# Mutating a minibinder against the ribonuclease P protein

The target is the protein component of ribonuclease P from Bacillota.

Target sequence: MEECILERLASKEDFRRVYAGGNLKYGRYVVVTALPVDEEIVRVGFSVGRKVGNAVTRNRIKRRMREIVRGVSPELAPGYHIVIGAKRSSAAASFADLRADLLKAMQGLRCLPRMMNGGENA

Starting binder: DNELKKYLEEIKRLYEQIKILLEEGKDEEAEKVAEKLVELIKKVQPKSENELSYAFAIKIKAIAAILGGDDFSDIEFDAF

Computed backbone of the complex, before any changes:
Amino acid sequence: MEECILERLASKEDFRRVYAGGNLKYGRYVVVTALPVDEEIVRVGFSVGRKVGNAVTRNRIKRRMREIVRGVSPELAPGYHIVIGAKRSSAAASFADLRADLLKAMQGLRCLPRMMNGGENA
Amino acid sequence: DNELKKYLEEIKRLYEQIKILLEEGKDEEAEKVAEKLVELIKKVQPKSENELSYAFAIKIKAIAAILGGDDFSDIEFDAF
């Protein structure tokens, strides 16, 4: 727990549970689903549907989303299981636009805090 | 009982509407319908585990469709 507040979603059933019970926020490029849980950590997984693109495209999108999450992981609120899904539009997104979209969606679900005073650690 | 049956039928109808809108390329409209479907599920108190499971199964199918899959098996999942 201490070496990383951020853990993996371990199984397909965990993804299913998040989708069944979680709250959704739609961005331009992503759909973020967050399920509040009674844990002191946060767990993250990614999902990409077949129609988003070929395998190369889908893998690139997953790598980008993982990089974005890693970059903000210290600021993620504990007590959530989160699935980050890529929409078909994500294939054409710039990294910066994808990042902004994803962060905004997580803030809307309260699993990423908003900046109160303009600092970089919000 | 009759009210709950109408609720579950409405959830099913909204899912079918999402599928049609996605087929027509109207992704933003499909997402609005999906939001309505999710909110409806939150507000209804199903009387049994079977009714709850049915509602969640429809929700999962709707999310899979939005994400570009025909069903949950068409979605590629990857842990962080």
């Amino acid at each position: 727990m201490e070496e990383c507040i951020l853990e993996r979603l371990a199984s397909k059933e965990d993804f299913r549970r998040v989708y069944a019970g979680g709250n959704l926020k739609y961005g331009r490029y992503v759909v973020v689903t967050a399920l509040p849980v009674d844990e002191e950590i946060v767990r993250v997984g990614f999902s990409v549907g077949r129609k988003v693109g070929n395998a190369v495209t889908r893998n690139r999108i997953k790598r980008r989303m993982r990089e974005i999450v890693r970059g903000v992981s210290p600021e993620l609120a504990p007590g959530y299981h989160i699935v980050i899904g890529a929409k078909r539009s994500s294939a054409a997104a710039s990294f910066a636009d994808l990042r902004a979209d994803l962060l905004k969606a997580m803030q809307g679900l309260r699993c990423l805090p908003r900046m109160m005073n303009g600092g970089e650690n919000a | 009982d009759n009210e709950l049956k109408k609720y579950l039928e409405e959830i099913k109808r909204l899912y079918e509407q999402i599928k049609i809108l996605l087929e027509e390329g109207k992704d933003e409209e499909a997402e609005k319908v999906a939001e309505k479907l999710v909110e409806l599920i939150k507000k209804v108190q199903p009387k049994s585990e079977n009714e709850l499971s049915y509602a969640f199964a429809i929700k999962i199918k709707a999310i899979a469709a939005i994400l570009g899959g025909d069903d949950f098996s068409d979605i590629e999942f990857d842990a962080f």

All structures and outcomes here are computed predictions, untested by experiment.

## D74->R and A79->V

Making D74->R and A79->V in the binder is predicted to be damaging. Originally, D74 forms a salt bridge with target R50, and A79 rests against target R8. The mutant cannot be placed reliably, so its contacts are unknown, but one arginine facing another suggests charge repulsion.

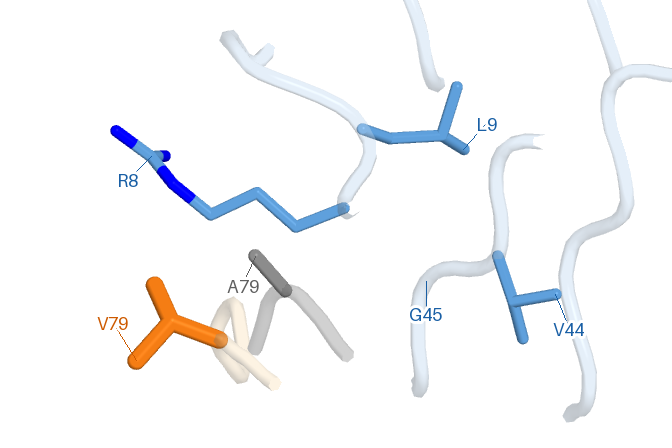
A79->V near target R8, L9 and V44, with the old side chain gray, the new one orange and target residues blue. Only one of the repeated predictions is pictured each time, with dashes for its possible hydrogen bonds; only those that persist from model to model count as bonds in the text.

## I60->Y and F77->Y

With I60->Y and F77->Y, predicted affinity decreases. Binder position 60 loses target R16, and position 77 loses target K12 and Y19. The binder's F72 also parts from target K12, F15 and R16, so the larger tyrosines may disturb a shared patch of packing.

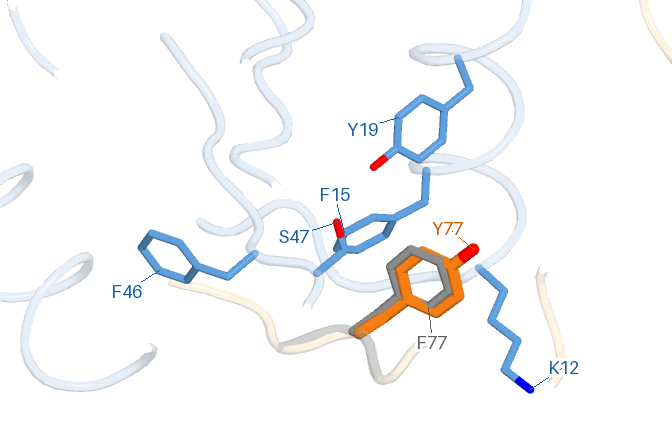
F77->Y among target K12, F15, Y19 and S47.

## F77->H and D78->E

The mutant carrying F77->H and D78->E comes out ahead in the prediction. H77 gives up target K12 but stays against target F15 and Y19, and its polar ring hydrogen-bonds to target S47, which phenylalanine could only touch. E78, like the aspartate, pairs with the backbone of target F46 and forms salt bridges with target K62 and R66.

The new hydrogen bond is a plausible cause, although the two mutations are not separated. Both enter the working design.

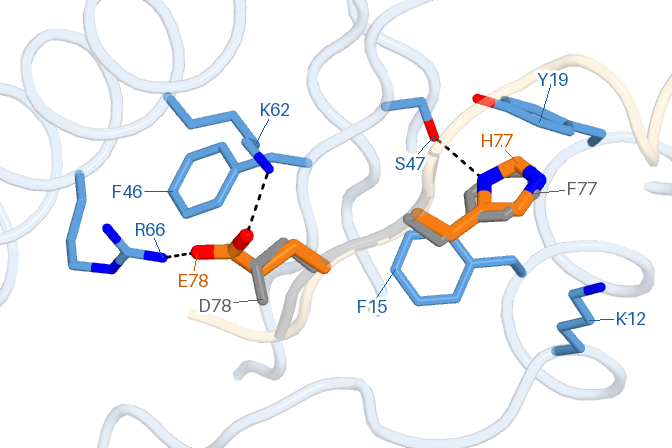
F77->H and D78->E with target F15, Y19, S47, K62 and R66.

## K59->R and A79->S

Predicted affinity decreases with K59->R and A79->S. R59 preserves the lysine's hydrogen bonds to the backbone of target Y19, A20 and G22, while trading packing on target Y19 for G21. S79 stays against target R8 and adds hydrogen bonds to target L9 and R66. These contacts do not explain the decline.

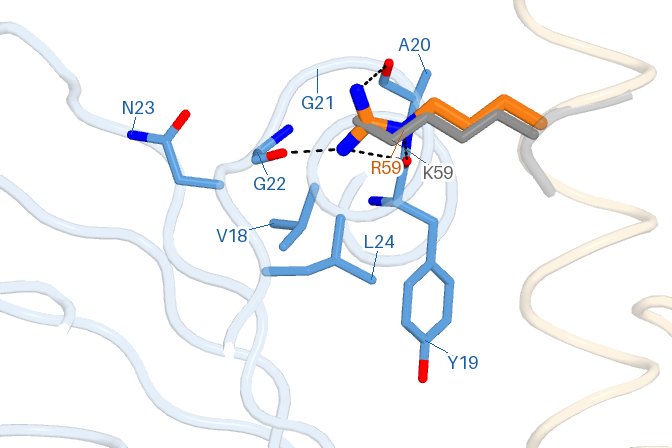
K59->R beside target Y19, A20, G21 and G22.

## E31->A and E78->H

Together, E31->A and E78->H are predicted to be severely damaging. In the working design, E31 lies against target Y26 and pairs with target K87, while E78 pairs with target K62 and R66. No dependable model of the mutant complex emerges, possibly because both mutations remove acids that complement a positively charged surface.

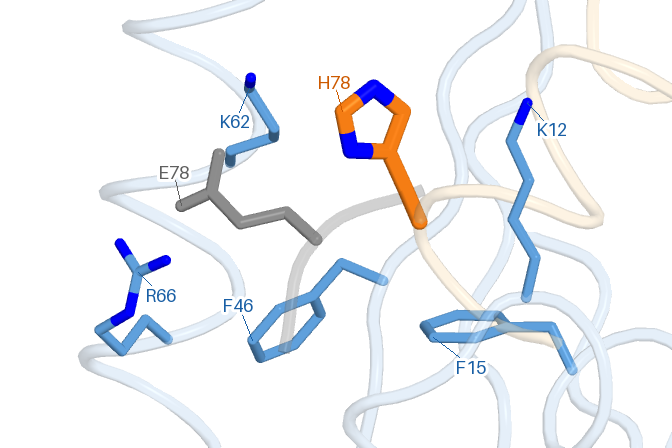
E78->H, overlaid on the earlier pose, near target F46, K62 and R66.

## I63->L and F80->V

The I63->L and F80->V mutant comes out behind in the prediction. L63 touches target Y19 and L24, just as isoleucine does. The larger change is at the binder's tip, where F80 nestles among target L6, V44, F46, R66, V69 and R70 and makes a backbone hydrogen bond with target V44. Here V80 reaches only target R8, and leaving that largely hydrophobic pocket is a likely cost.

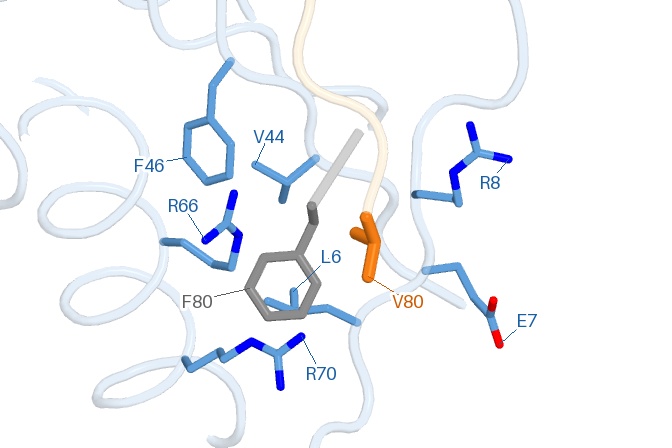
F80->V with target L6, R8, V44, F46 and R70.

## K59->R, A79->S and F80->V

Combining K59->R, A79->S and F80->V lowers predicted affinity. R59 retains the hydrogen bonds to the target backbone, and S79 remains on target R8. This time V80 stays partly in the pocket, though it no longer packs against target R66, V69 or R70. The binder's D74 also loses its salt bridge with target R50, so the cost may be spread out.

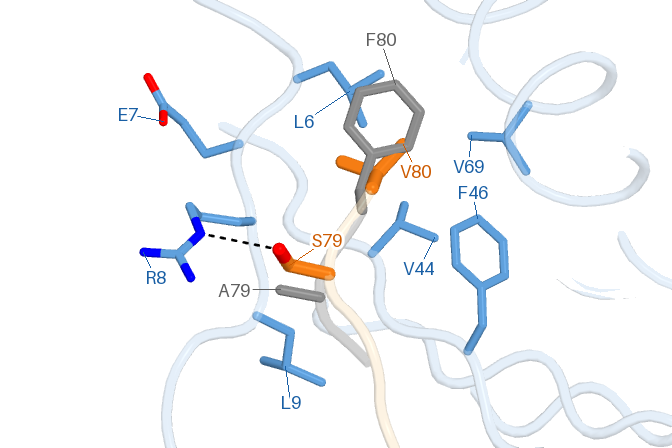
F80->V and A79->S near target L6, R8, V44 and F46.

## A79->V and F80->L

The pair A79->V and F80->L is predicted to be damaging. V79 touches target R8 as alanine does. L80 meets target L6, R8 and F46 but misses the rest of the pocket and the backbone bond to target V44. Farther away, binder G68 loses its backbone bond to target K51. Hydrophobic character alone does not seem to guarantee that the tail stays seated.

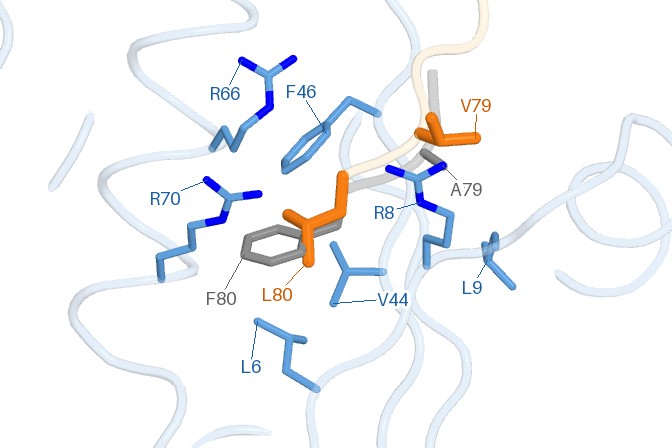
F80->L and A79->V beside target L6, R8, V44 and F46.

## I63->L, A79->G and F80->Q

With I63->L, A79->G and F80->Q, the binder falls behind in the prediction. L63 keeps the same partners, but G79 only grazes the target, lacking the methyl group that rested on target R8. Q80 holds the backbone bond to target V44, yet its packing is limited to target L6 and R8. A flexible glycine and a polar amide probably fit this site poorly.

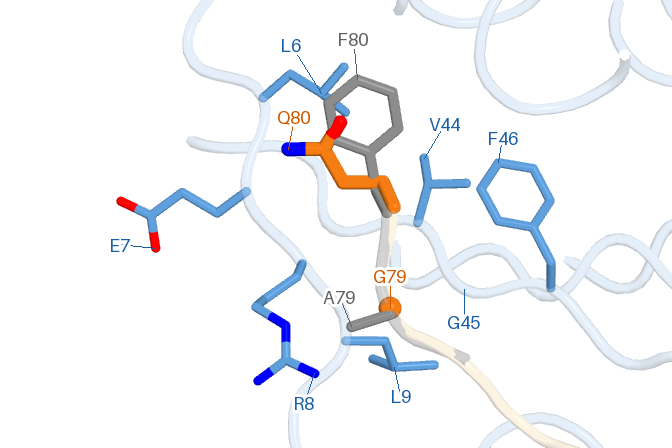
F80->Q and A79->G with target L6, R8, V44 and G45.

## K42->T, I63->V and I75->W

Predicted affinity decreases sharply with K42->T, I63->V and I75->W. Beforehand, K42 hydrogen-bonds to target N23, I63 covers target Y19 and L24, and I75 sits on target S47. The mutant's placement is too uncertain to read. Tryptophan may crowd the target strand, or the two shortened side chains may leave gaps.

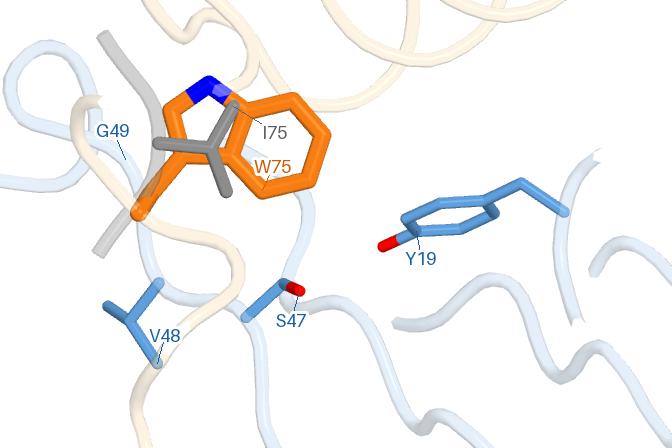
I75->W near target Y19, S47, V48 and G49.

## H77->Y and F80->T

Introducing H77->Y and F80->T is predicted to be damaging. Y77 keeps target F15 but loses target Y19 and the hydrogen bond to target S47, while T80 touches only target L6. The binder's D74 loses its salt bridge to target R50, and its E76 loses a backbone bond to target V48, suggesting that the binder strand loosens along its length.

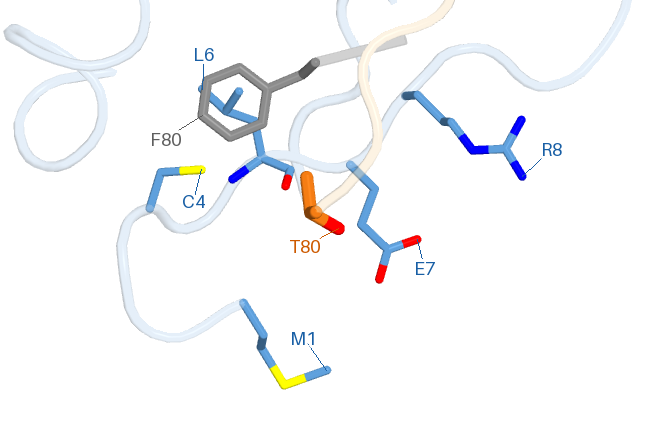
F80->T near target L6, E7 and R8, with the old binder overlaid on the new pose.

## F72->R and F80->L

The mutant with F72->R and F80->L comes out far behind in the prediction. F72 lies across target F15, R16 and Y19, whereas R72 finds no lasting partner. L80 retains target L6, F46 and V69 and the backbone bond to target V44. The contacts point mainly to position 72, where a positive charge replaces an aromatic ring beside a target arginine, but that mutation is not tested alone.

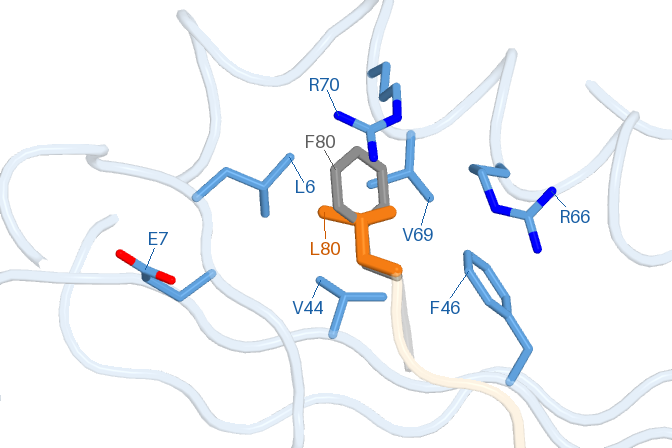
F80->L among target L6, V44, F46 and V69.

## D74->Q and E78->I

D74->Q with E78->I brings a large decrease in predicted affinity. Both new residues make backbone hydrogen bonds to the target, and I78 leans on target F46 and K62. However, the salt bridges to target R50, K62 and R66 are gone. Backbone pairing and nonpolar contact apparently cannot stand in for the negative charges.

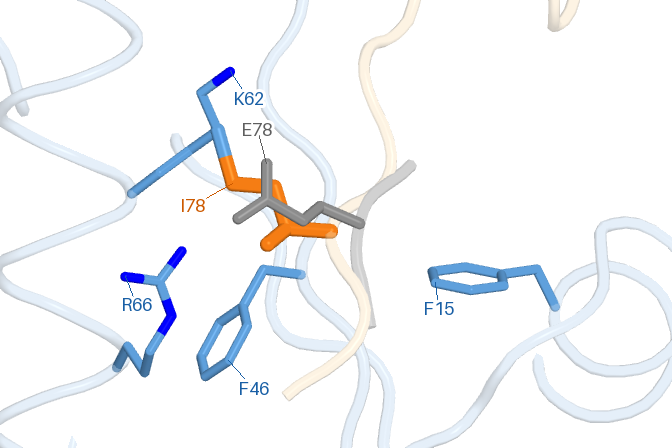
E78->I with target F15, F46, K62 and R66.

## E31->W, V38->L and E76->F

The combination of E31->W, V38->L and E76->F is predicted to be highly damaging. E31 normally pairs with target K87, V38 touches target L24, and E76 pairs with target R58 and K62. The prediction settles on no trustworthy arrangement for the mutant. Exchanging two charge-paired acids for bulky rings is a reasonable suspect.

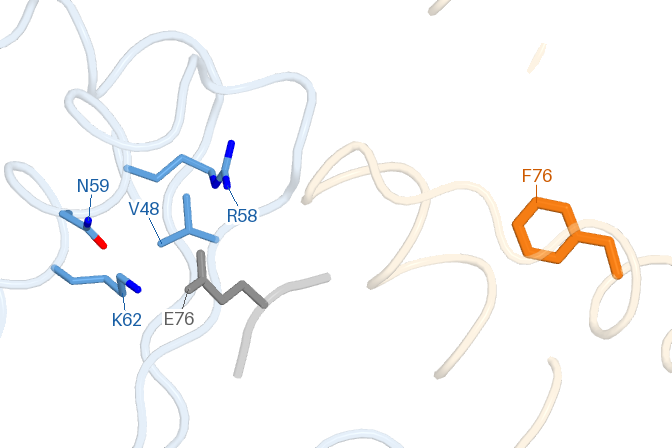
E76->F, overlaid on the earlier pose, beside target V48, R58 and K62.

## I63->L, E76->D and F80->Q

With I63->L, E76->D and F80->Q, predicted affinity drops steeply. The new contacts cannot be assigned with confidence. Aspartate keeps the charge of E76 but may be too short to reach target R58 and K62 well, while glutamine removes the ring from the pocket around target F46. The earlier mutant sharing I63->L and F80->Q suffers less, which suggests that length matters at position 76.

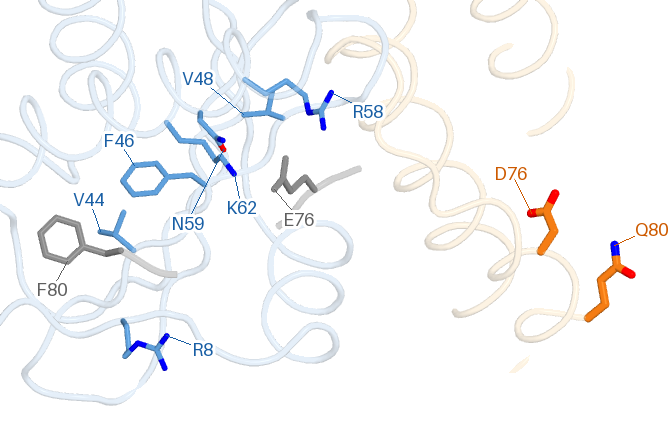
F80->Q and E76->D, overlaid on the earlier pose, with target V44, F46, R58 and K62.

## A34->L, G69->A and I75->M

The combination of A34->L, G69->A and I75->M is predicted to be strongly advantageous. L34 packs against target Y26, which alanine hardly reaches. A69 brushes target G49, where glycine has no stable contact. M75 extends along target S47, V48 and G49, whereas isoleucine covers only the serine. Elsewhere, binder L67 gains target K87, although binder K42 loses its hydrogen bond to target N23.

Unbranched, flexible methionine may follow the target strand better than isoleucine or a rigid tryptophan, but the credit cannot be divided. All three mutations join the working design.

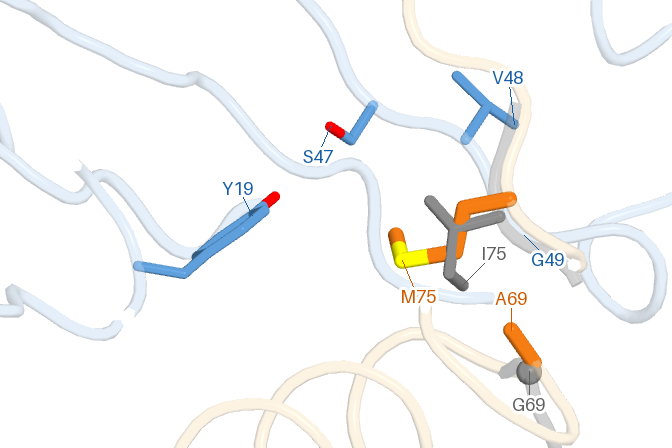
I75->M and G69->A near target S47, V48 and G49.

## M75->I, H77->F and E78->D

Restoring three starting residues through M75->I, H77->F and E78->D decreases predicted affinity. I75 withdraws from target V48 and G49. F77 gains contact with target Y19 but cannot hydrogen-bond to target S47, and D78 keeps the same salt bridges. This supports M75, H77 and E78 as a group, and they stay.

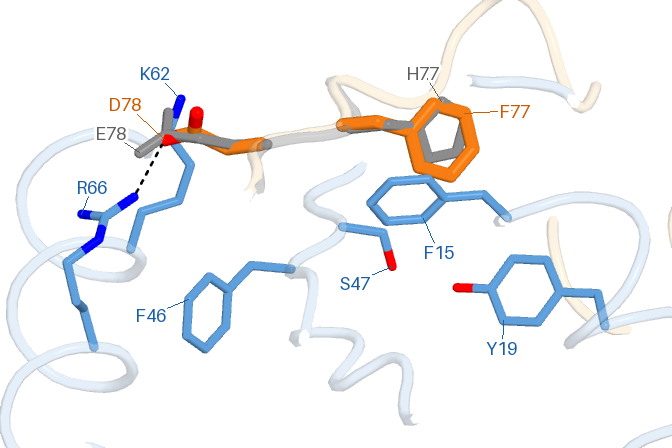
E78->D and H77->F with target F15, Y19, S47, K62 and R66.

## L4->V and K59->R

Predicted affinity increases with L4->V and K59->R. Binder position 4 has no persistent target contact in either form. R59 keeps the hydrogen bonds to the backbone of target Y19, A20 and G22 and adds packing against target G21.

Arginine's broad charged group may suit the end of this target helix. Yet it makes similar contacts in two earlier mutants that fall behind, both carrying A79->S, so the gain may depend on context or on V4. Both mutations are carried forward.

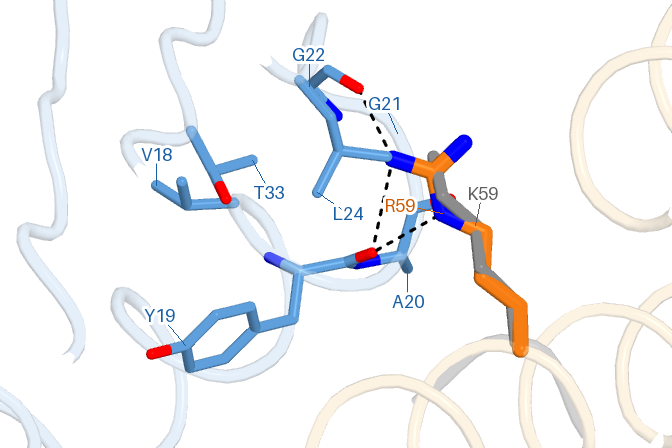
K59->R near target Y19, A20, G21 and G22.

## E35->D and F80->V

E35->D and F80->V are predicted to be tolerated, with about the same outcome as the working design. D35 stays against target Y26 and adds a hydrogen bond to it. V80 loses target R66 and R70 but remains among target L6, V44, F46 and V69, with its backbone bond intact. Binder D74 loses its salt bridge to target R50. A better-seated valine than before, or the new hydrogen bond, may offset these losses. Neither mutation is kept.

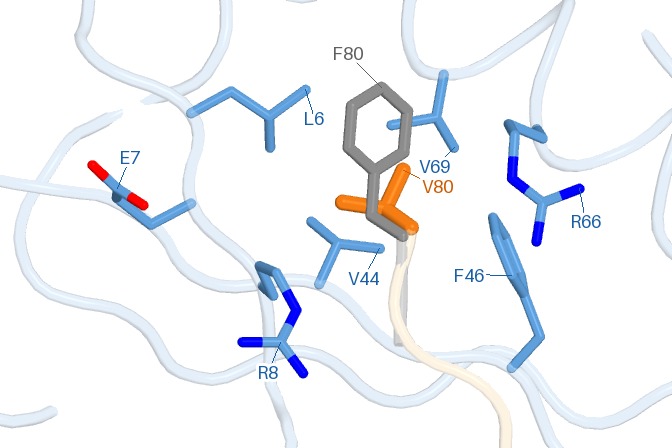
F80->V among target L6, V44, F46 and V69.

## The design with L4->V, A34->L, K59->R, G69->A, I75->M, F77->H and D78->E

The best design overall carries these seven mutations and comes out far ahead of the starting binder in the prediction, with a confidently modelled interface.

Final binder: DNEVKKYLEEIKRLYEQIKILLEEGKDEEAEKVLEKLVELIKKVQPKSENELSYAFAIRIKAIAAILGADDFSDMEHEAF

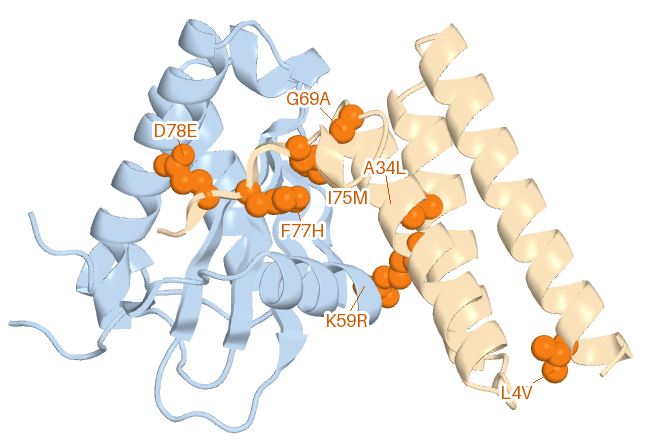
The whole final complex, with the target pale blue, the binder pale orange and side chains that differ from the start as orange spheres.

## What this target wants from a binder

The predictions favor an acidic binder strand that pairs with the backbone of target V44, F46 and V48. Binder D74, E76 and E78 meet target R50, R58, K62 and R66. Between these acids, the preferred residues are a flexible methionine at 75 and a histidine at 77 that can hydrogen-bond to target S47. Alanine at 79 and phenylalanine at 80 complete the tail, although valine at 80 is tolerated in one setting.

Away from the strand, the favored binder places hydrophobic I60, I63, L67 and F72 around target Y19. It sets L34 against target Y26 and E31 beside target K87, and uses arginine or lysine at 59 to donate hydrogen bonds to the target backbone.

The predictions disfavor removing the salt-bridging acids, shortening E76, and placing arginine at 72, tryptophan at 75, tyrosine at 77 or a polar residue at 80. Because every mutant combines mutations, each of these single-position preferences remains an inference.